The target was a nuclear transport factor 2 family protein from Pelagibacterium, possibly a single domain of the full protein, and the binder was a nanobody (VHH).

Target sequence: MDEPERIVTSWCDAITRRDKDAFLGLCHEAVAFYGPEGAGVGHEVVSDWFDAEPMRITIKDMRTDGLTVRLDHHIDWLDANGDVEYEADNAAQIEIRDAKVYSYRRVEEPPHVAEDPVVSP

Starting nanobody: QVQLVESGGGLVQPGGRLRLSCAASGFNFIVYKMQWYRQSPGTERELVAAIRWLFGRIDYGDSVKGRFTISRDNAKTTVYLEMNSLKPEDTATYYCSATHGSTTYWGRGTQVTVSS

Backbone model:
């Protein structure tokens, strides 16, 4: 597993464990989260997001090109009791800078025909 | 002071379209789940659509799927509801709502009436 993939795995694990200090420590100071309607930038915004959106992330696949990680993942959104209230599959492109998550960009679910050279299982 | 101000309601014929807007202020808009609810007299308030910022979670009520589209503009702190193929049963007061944790704010609502 490359260093970018280890960073993304640790970042997802911090979110799942609800370890806010570990999560922020893996976010670049200029971290940017990109959703369909725009971006949030910086530790204050992602800290507020972390508190507002408790979730469990299960990594389904990672493909790395340099410092860019394509992440296919499953999200369970949690209620105040820790029970799953909603779930979905997502894909994202994550950029690593200075051994930290520099950006997270939600992507459209692409067709797997041309971009998935290894068929699993 | 939190404000949610709905606009864009009105009278429209069946099959018509409307675009509702909800201008928000007084809170950190980007981290809130933004929602549209509706209520007709004698009924319970029902979810129409909800949109979150990150991870792209969008929810629609079963009766509006495929006809309504929720979106948000974070720079204008505004959430929208595009309503197409309107039916008489869509007649209701439409409320904008913002939720973070256990806190929910509500707008005053805008009336949508679909009638021949």
């Amino acid at each position: 597993m490359d260093e970018p993939e280890r960073i993304v795995t640790s970042w997802c694990d911090a979110i799942t464990r609800r370890d806010k200090d570990a999560f922020l420590g893996l976010c670049h100071e200029a971290v940017a989260f990109y959703g369909p309607e725009g971006a949030g930038v910086g530790h204050e915004v992602v800290s507020d997001w972390f508190d507002a959106e408790p979730m469990r992330i299960t990594i389904k696949d990672m493909r790395t090109d340099g410092l860019t990680v394509r992440l296919d993942h499953h999200i369970d959104w949690l209620d105040a009791n820790g029970d799953v209230e909603y779930e979905a599959d997502n894909a994202a492109q994550i950029e690593i800078r200075d051994a930290k998550v520099y950006s997270y960009r939600r992507v459209e679910e692409p067709p797997h025909v041309a971009e998935d050279p290894v068929v699993s299982p | 002071q939190v404000q949610l101000v709905e606009s864009g309601g009105g009278l429209v014929q069946p099959g018509g379209r409307l675009r509702l807007s909800c201008a928000a202020s007084g809170f950190n808009f980007i981290v809130y789940k933004m929602q549209w609810y509706r209520q007709s007299p004698g009924t319970e308030r029902e979810l129409v659509a909800a949109i979150r910022w990150l991870f792209g979670r969008i929810d629609y009520g079963d009766s509006v799927k495929g006809r309504f589209t929720i979106s948000r503009d974070n720079a204008k702190t505004t959430v929208y509801l595009e309503m197409n193929s309107l039916k008489p049963e869509d007649t209701a007061t439409y409320y904008c709502s913002a939720t973070h944790g256990s806190t929910t704010y509500w707008g005053r609502g805008t009336q949508v009436t679909v009638s021949s």

The starting design did not settle into any reliable position on the target, so it had no contacts to describe. All structures and binding effects here are computed estimates, and none has been tested by experiment. Each step made a replacement in the parent, meaning the best design up to that point. Residues are numbered sequentially along each chain, without an antibody numbering scheme.

## Step 1: H100E

H100E, in the nanobody's CDR3, was predicted to be tolerated, with computed binding about level. A mostly neutral imidazole ring became a negative carboxylate, but neither version had a dependable placement on the target, so the result said little about charge preference. The parent kept H100.

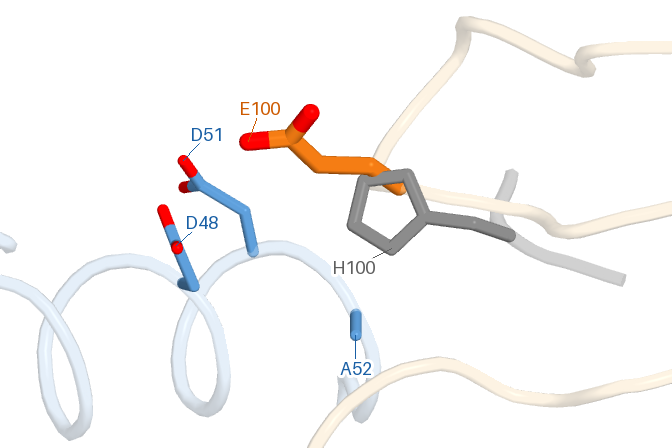
H100E beside target D48, D51 and A52, with the old side chain in gray, the new one in orange and target residues in blue. The close-ups each come from a single predicted structure, whose polar contacts are dashed; the text follows the consensus of the predictions, so the two can differ.

## Step 2: W53I

Computed binding went down with W53I in CDR2. Isoleucine is still hydrophobic, but lacks tryptophan's broad ring and its hydrogen-bonding NH. Either could have mattered, and with no settled complex the contacts could not say. W53 stayed.

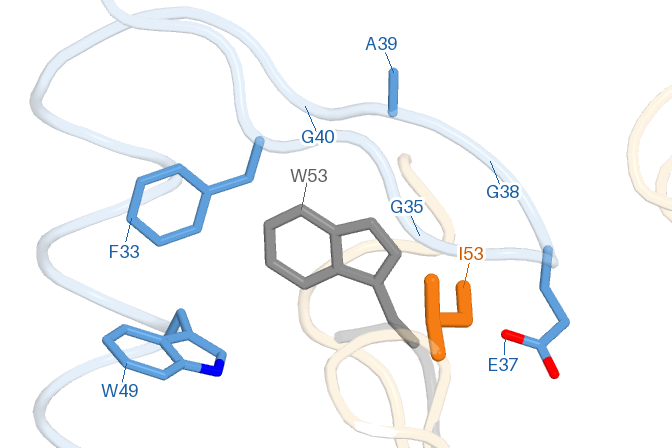
W53I with target F33, G38, A39, G40 and W49.

## Step 3: R52Y

R52Y, also in CDR2, left computed binding essentially unchanged. Trading a flexible positive side chain for an aromatic one did not resolve where the nanobody sat, and the replacement was not carried forward.

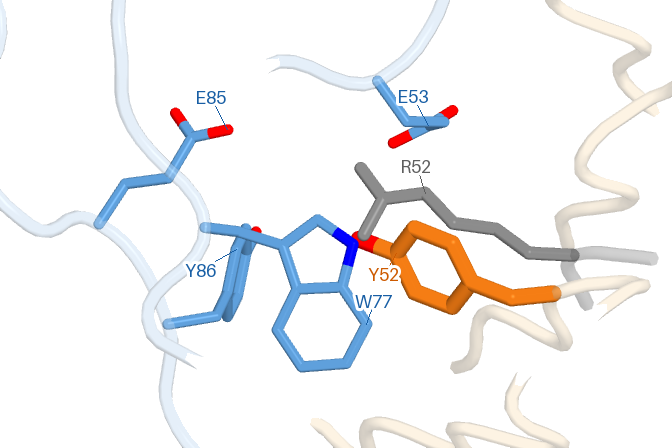
R52Y with target E53, W77, E85 and Y86.

## Step 4: F55W

The CDR2 replacement F55W was predicted to be tolerated, with no real gain or loss. The side chain grew while remaining aromatic, and the binding arrangement was as uncertain as before. The parent retained F55.

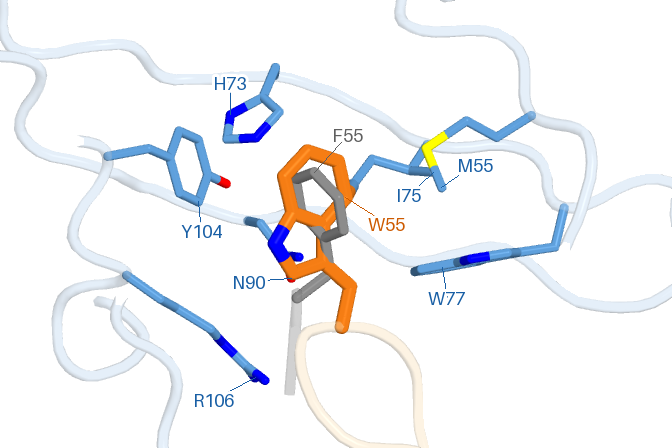
F55W with target M55, I75, W77, N90, Y104 and R106.

## Step 5: W53L

W53L was predicted to be damaging. Again there was no trustworthy interface to inspect. However, both leucine and isoleucine had now fallen short of tryptophan, suggesting that this CDR2 position needed more than hydrophobicity, perhaps a large flat ring. W53 was kept.

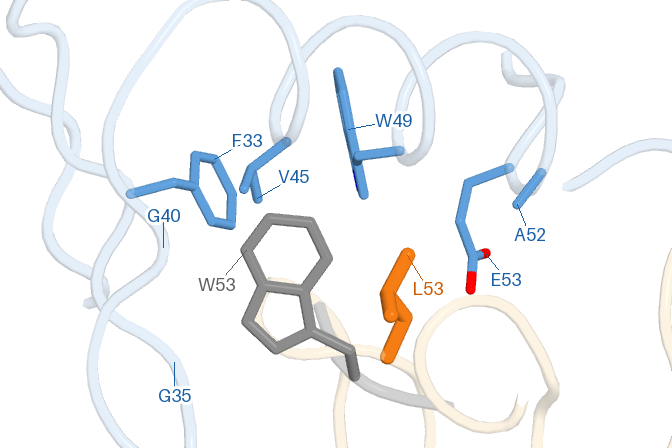
W53L with target F33, G35, V45, W49 and A52.

## Step 6: G56A

With G56A in CDR2, computed binding stayed about where it was. The added methyl group restricts backbone freedom, but it brought neither a clear penalty nor a defined complex. The parent was unchanged.

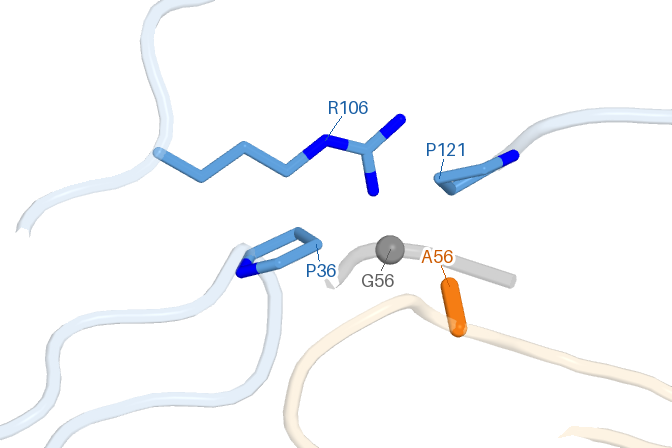
G56A with target P36, R106 and P121.

## Step 7: F55G

F55G sent computed binding down. Glycine removed the whole side chain and probably made CDR2 more flexible. Since neither design was reliably placed, lost packing could not be distinguished from a looser loop. The replacement was dropped.

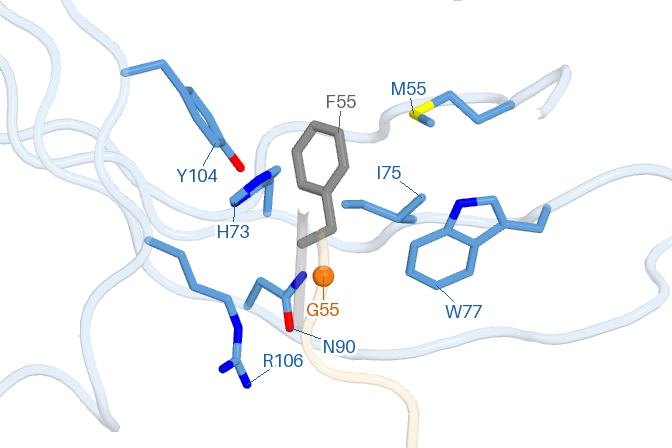
F55G with target M55, I75, W77, N90, Y104 and R106.

## Step 8: I30Y

In CDR1, I30Y was predicted to be damaging. A compact branched side chain became a longer ring with a polar tip. The nanobody's position remained unresolved, leaving no contacts to explain the decline, and the starting design was still the parent.

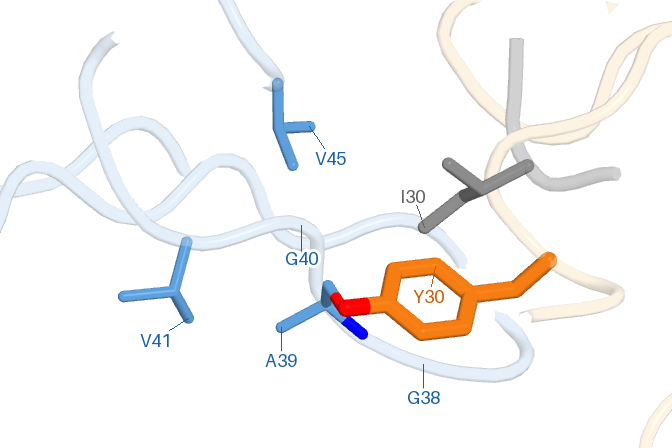
I30Y with target G38, A39, G40, V41 and V45.

## Step 9: R57W

Computed binding went up sharply with R57W in CDR2. Where the arginine design had no well-defined position, this one did: the new tryptophan lay against target loop residues P36 and E37 and formed a hydrogen bond with E37.

An indole ring suits such a spot, since its face can cover a proline while its NH can donate a hydrogen bond. That combination may have helped fix the loop in place better than a flexible arginine could, even beside an acidic residue. The R57W design became the parent.

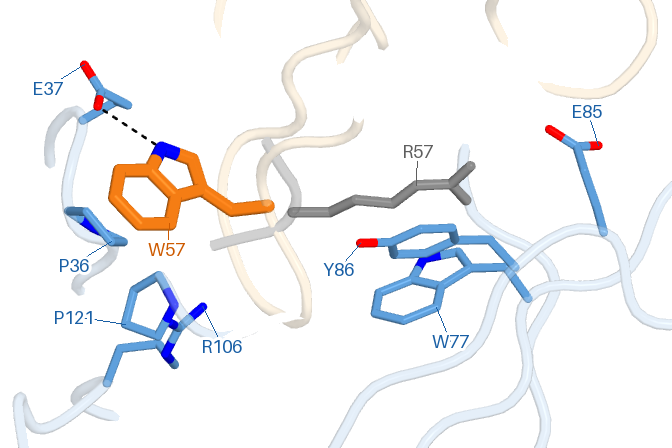
R57W with target P36, E37, W77, Y86 and R106.

## Step 10: F55S

F55S was predicted to be strongly advantageous. In the parent, nanobody F55 had packed among target W49, M55, I75, W77, N90 and Y104, while its backbone hydrogen-bonded to target N90 and R106. Serine kept those backbone bonds but packed only against W77. Elsewhere, nanobody I30 lost its contact with target G38.

The loss of packing did not itself explain the gain. One possibility was that the phenyl ring had crowded the site, and serine let the loop seat more comfortably. Smaller was not automatically better, since glycine had done worse than phenylalanine, although that was before R57W. Serine may have offered little bulk without glycine's flexibility. The new parent carried R57W+F55S.

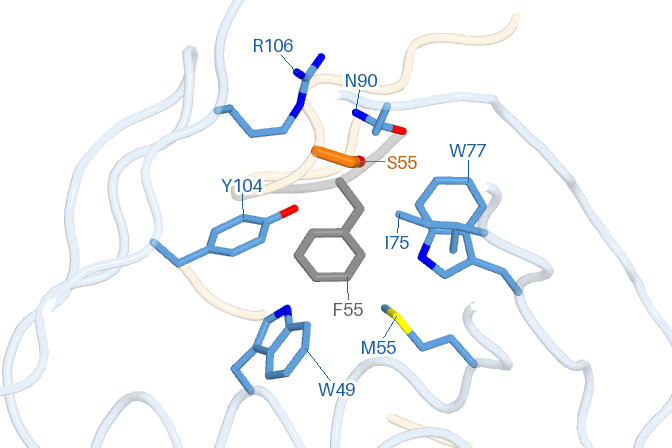
F55S with target W49, M55, I75, W77, N90, Y104 and R106.

## Step 11: S55L

S55L drove computed binding far down. Leucine extended serine's contact with target W77 to include W49, M55, I75 and Y104, much as phenylalanine had. However, the backbone hydrogen bonds to target N90 and R106 disappeared, and nanobody V31 came away from target A52.

Filling this hydrophobic space apparently displaced the loop and cost more than it returned. S55 remained.

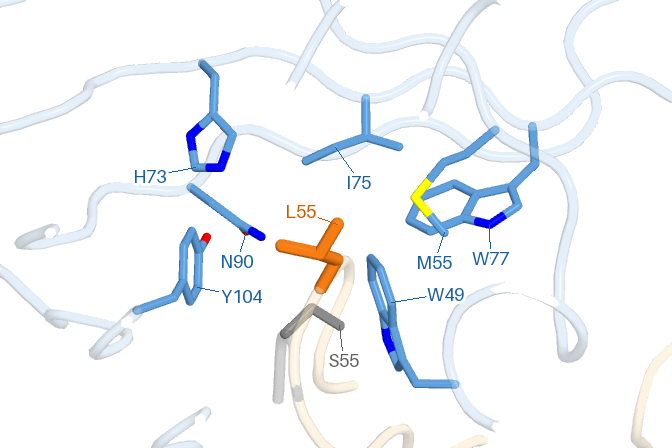
S55L with target W49, M55, I75, W77, N90 and Y104.

## Step 12: G101K

The CDR3 replacement G101K was predicted to be severely damaging. The parent's G101 made a backbone-to-backbone hydrogen bond with A52, in a target helix, whereas the lysine variant no longer had a reliable position at all.

Such a bond requires the two main chains to come close. Lysine may have obstructed that approach, or disfavored a backbone shape open to glycine. The glycine was retained.

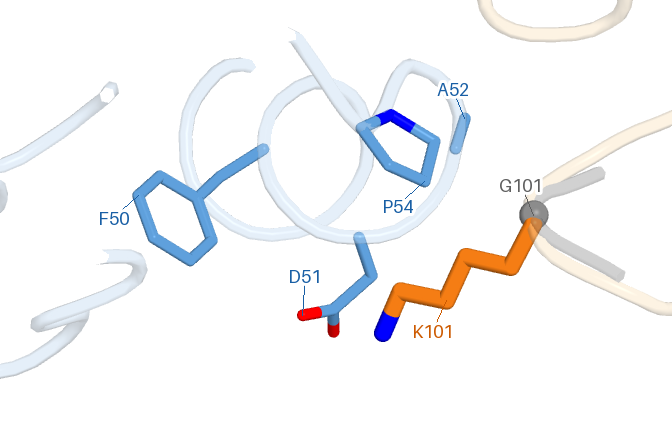
G101K laid onto the parent's pose, with target F50, D51, A52 and P54.

## Step 13: K33E

Computed binding went down steeply after K33E in CDR1. Nanobody K33 had formed a salt bridge with target E85, and with glutamate there the complex became uncertain. The charge reversal probably turned attraction into repulsion, on a target surface already rich in acidic residues. K33 stayed in the parent.

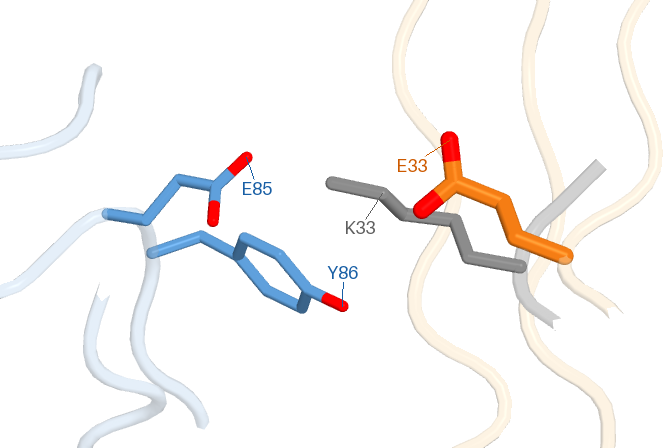
K33E with target E85 and Y86.

## Step 14: V31I

V31I, another CDR1 replacement, was predicted to be highly damaging. Valine had rested against D48, W49 and A52 on the target helix, but the isoleucine variant could not be placed with confidence. The two side chains differ by only one methylene group, which suggested a snug fit with little spare room. V31 was kept.

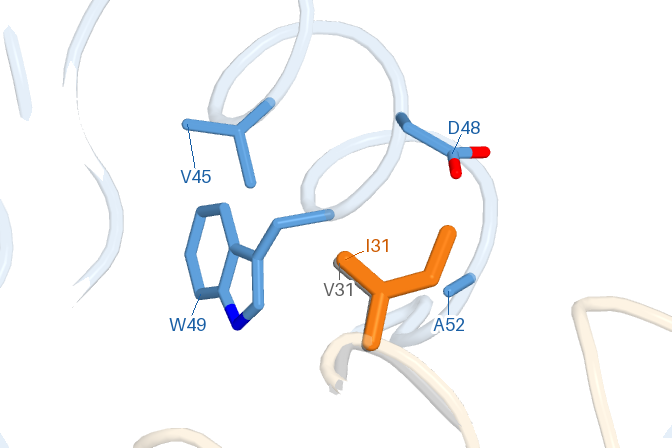
V31I laid onto the parent's pose, with target V45, D48, W49 and A52.

## Step 15: S55E

With S55E, computed binding went down by a wide margin. Glutamate kept the packing on target W77 and the backbone bond to R106, and added packing and a hydrogen bond with W49, but the backbone bond to N90 was gone. Further away, nanobody R52 gained contact with target Y86, V31 lost target A52, and H100 lost its hydrogen bond to target D48.

Placing a charge among largely hydrophobic residues was probably costly. As with leucine, the longer side chain also seemed to shift the nanobody's hold on the helix. The parent kept serine.

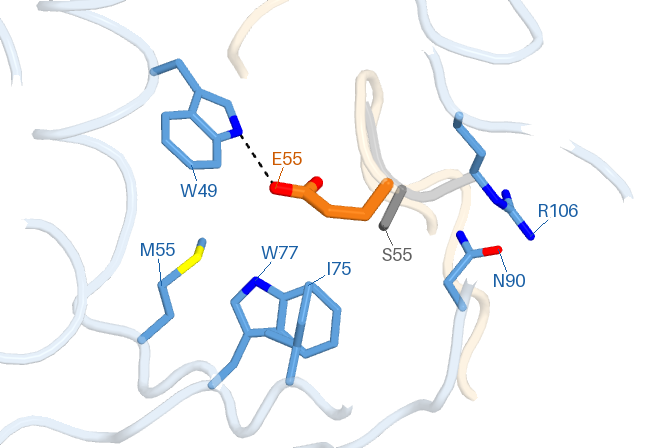
S55E with target W49, M55, I75, W77, N90 and R106.

## Step 16: L54Y

L54Y in CDR2 was predicted to be very damaging. Leucine had nestled among the target aromatics F33, W49 and Y104, and tyrosine left the nanobody without a dependable placement. Its longer, rigid ring may not have fitted, or its hydroxyl may have been buried without a partner. The replacement was discarded.

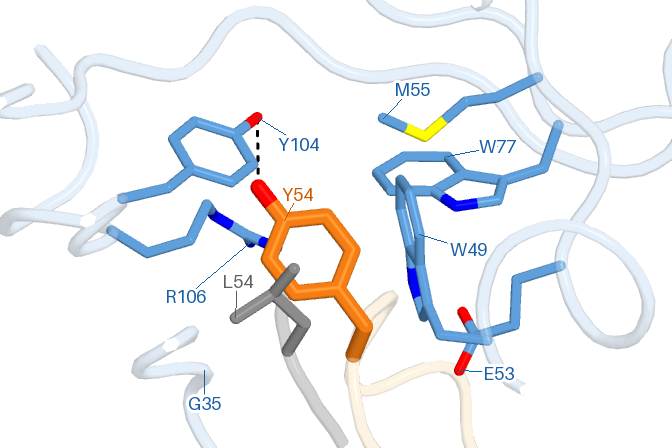
L54Y with target W49, E53, M55, W77, Y104 and R106.

## Step 17: D59Y

D59Y in CDR2 was predicted to be advantageous. Aspartate had touched only target Y86. Tyrosine kept that contact and also reached P117 and V119, in the loop near the target's C terminus.

An aromatic ring plausibly suited this patch of tyrosine, proline and valine better than a short carboxylate did. Removing a negative charge near an acidic target may also have helped. The replacement was carried forward.

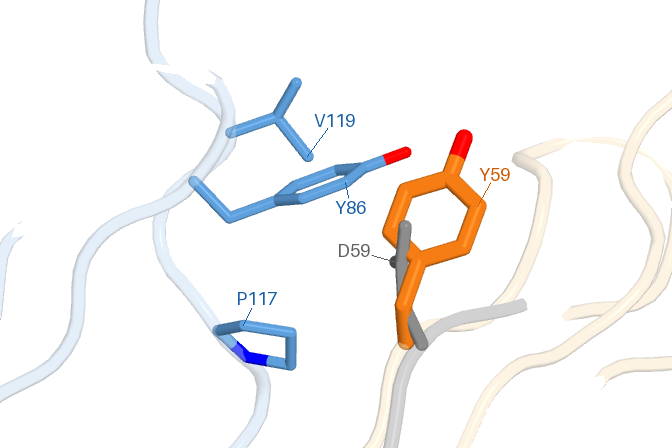
D59Y with target Y86, P117 and V119.

## The resulting design

The best design overall was F55S+R57W+D59Y, with all its replacements in CDR2. Its computed binding was far above that of the start, and its modeled interface was well defined.

Final nanobody: QVQLVESGGGLVQPGGRLRLSCAASGFNFIVYKMQWYRQSPGTERELVAAIRWLSGWIYYGDSVKGRFTISRDNAKTTVYLEMNSLKPEDTATYYCSATHGSTTYWGRGTQVTVSS

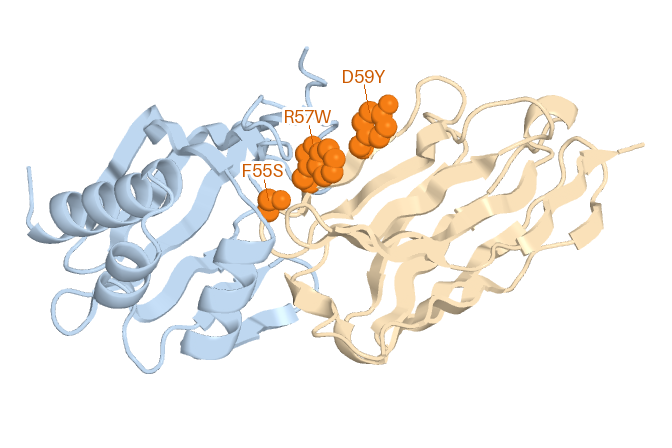
The whole final complex, with the target in pale blue, the nanobody in pale orange and side chains that differ from the start as orange spheres.

Some contacts had shifted along the way. Nanobody W57 now lay on target W77, Y86 and P117 instead of P36 and E37, so its original contacts may not have been its lasting contribution. The bridge from K33 to target E85 and the bond from S55 to target N90 were not evident in this model.

## What this target wants from a binder

The predictions favored an interface centered on CDR2. Nanobody W53 spread over target F33, G38, A39, G40 and W49 and hydrogen-bonded to the G38 backbone, consistent with a need for a large ring. Position 54 suited a leucine among target F33, W49 and Y104. Position 55 did best with a small serine against target W77, its backbone bonded to R106. Aromatics at 57 and 59 covered the patch formed by target W77, Y86, P117 and V119.

Along the target helix from D48 to A52, the models favored a close fit, with valine at nanobody position 31 and glycine at 101. Nanobody N28 and H100 hydrogen-bonded to target D48, R52 formed a salt bridge with target E53, and framework R72 and N74 met target E37. These supporting contacts were less firmly established, since H100E and R52Y were tried only before the complex was defined and the other positions were never varied.

The predictions argued against aliphatic replacements for W53, extra bulk at 31, 54 or 101, and a negative charge at 33. With W57 present, they also disfavored phenylalanine, leucine and glutamate at 55, where touching more of the target went with weaker computed binding.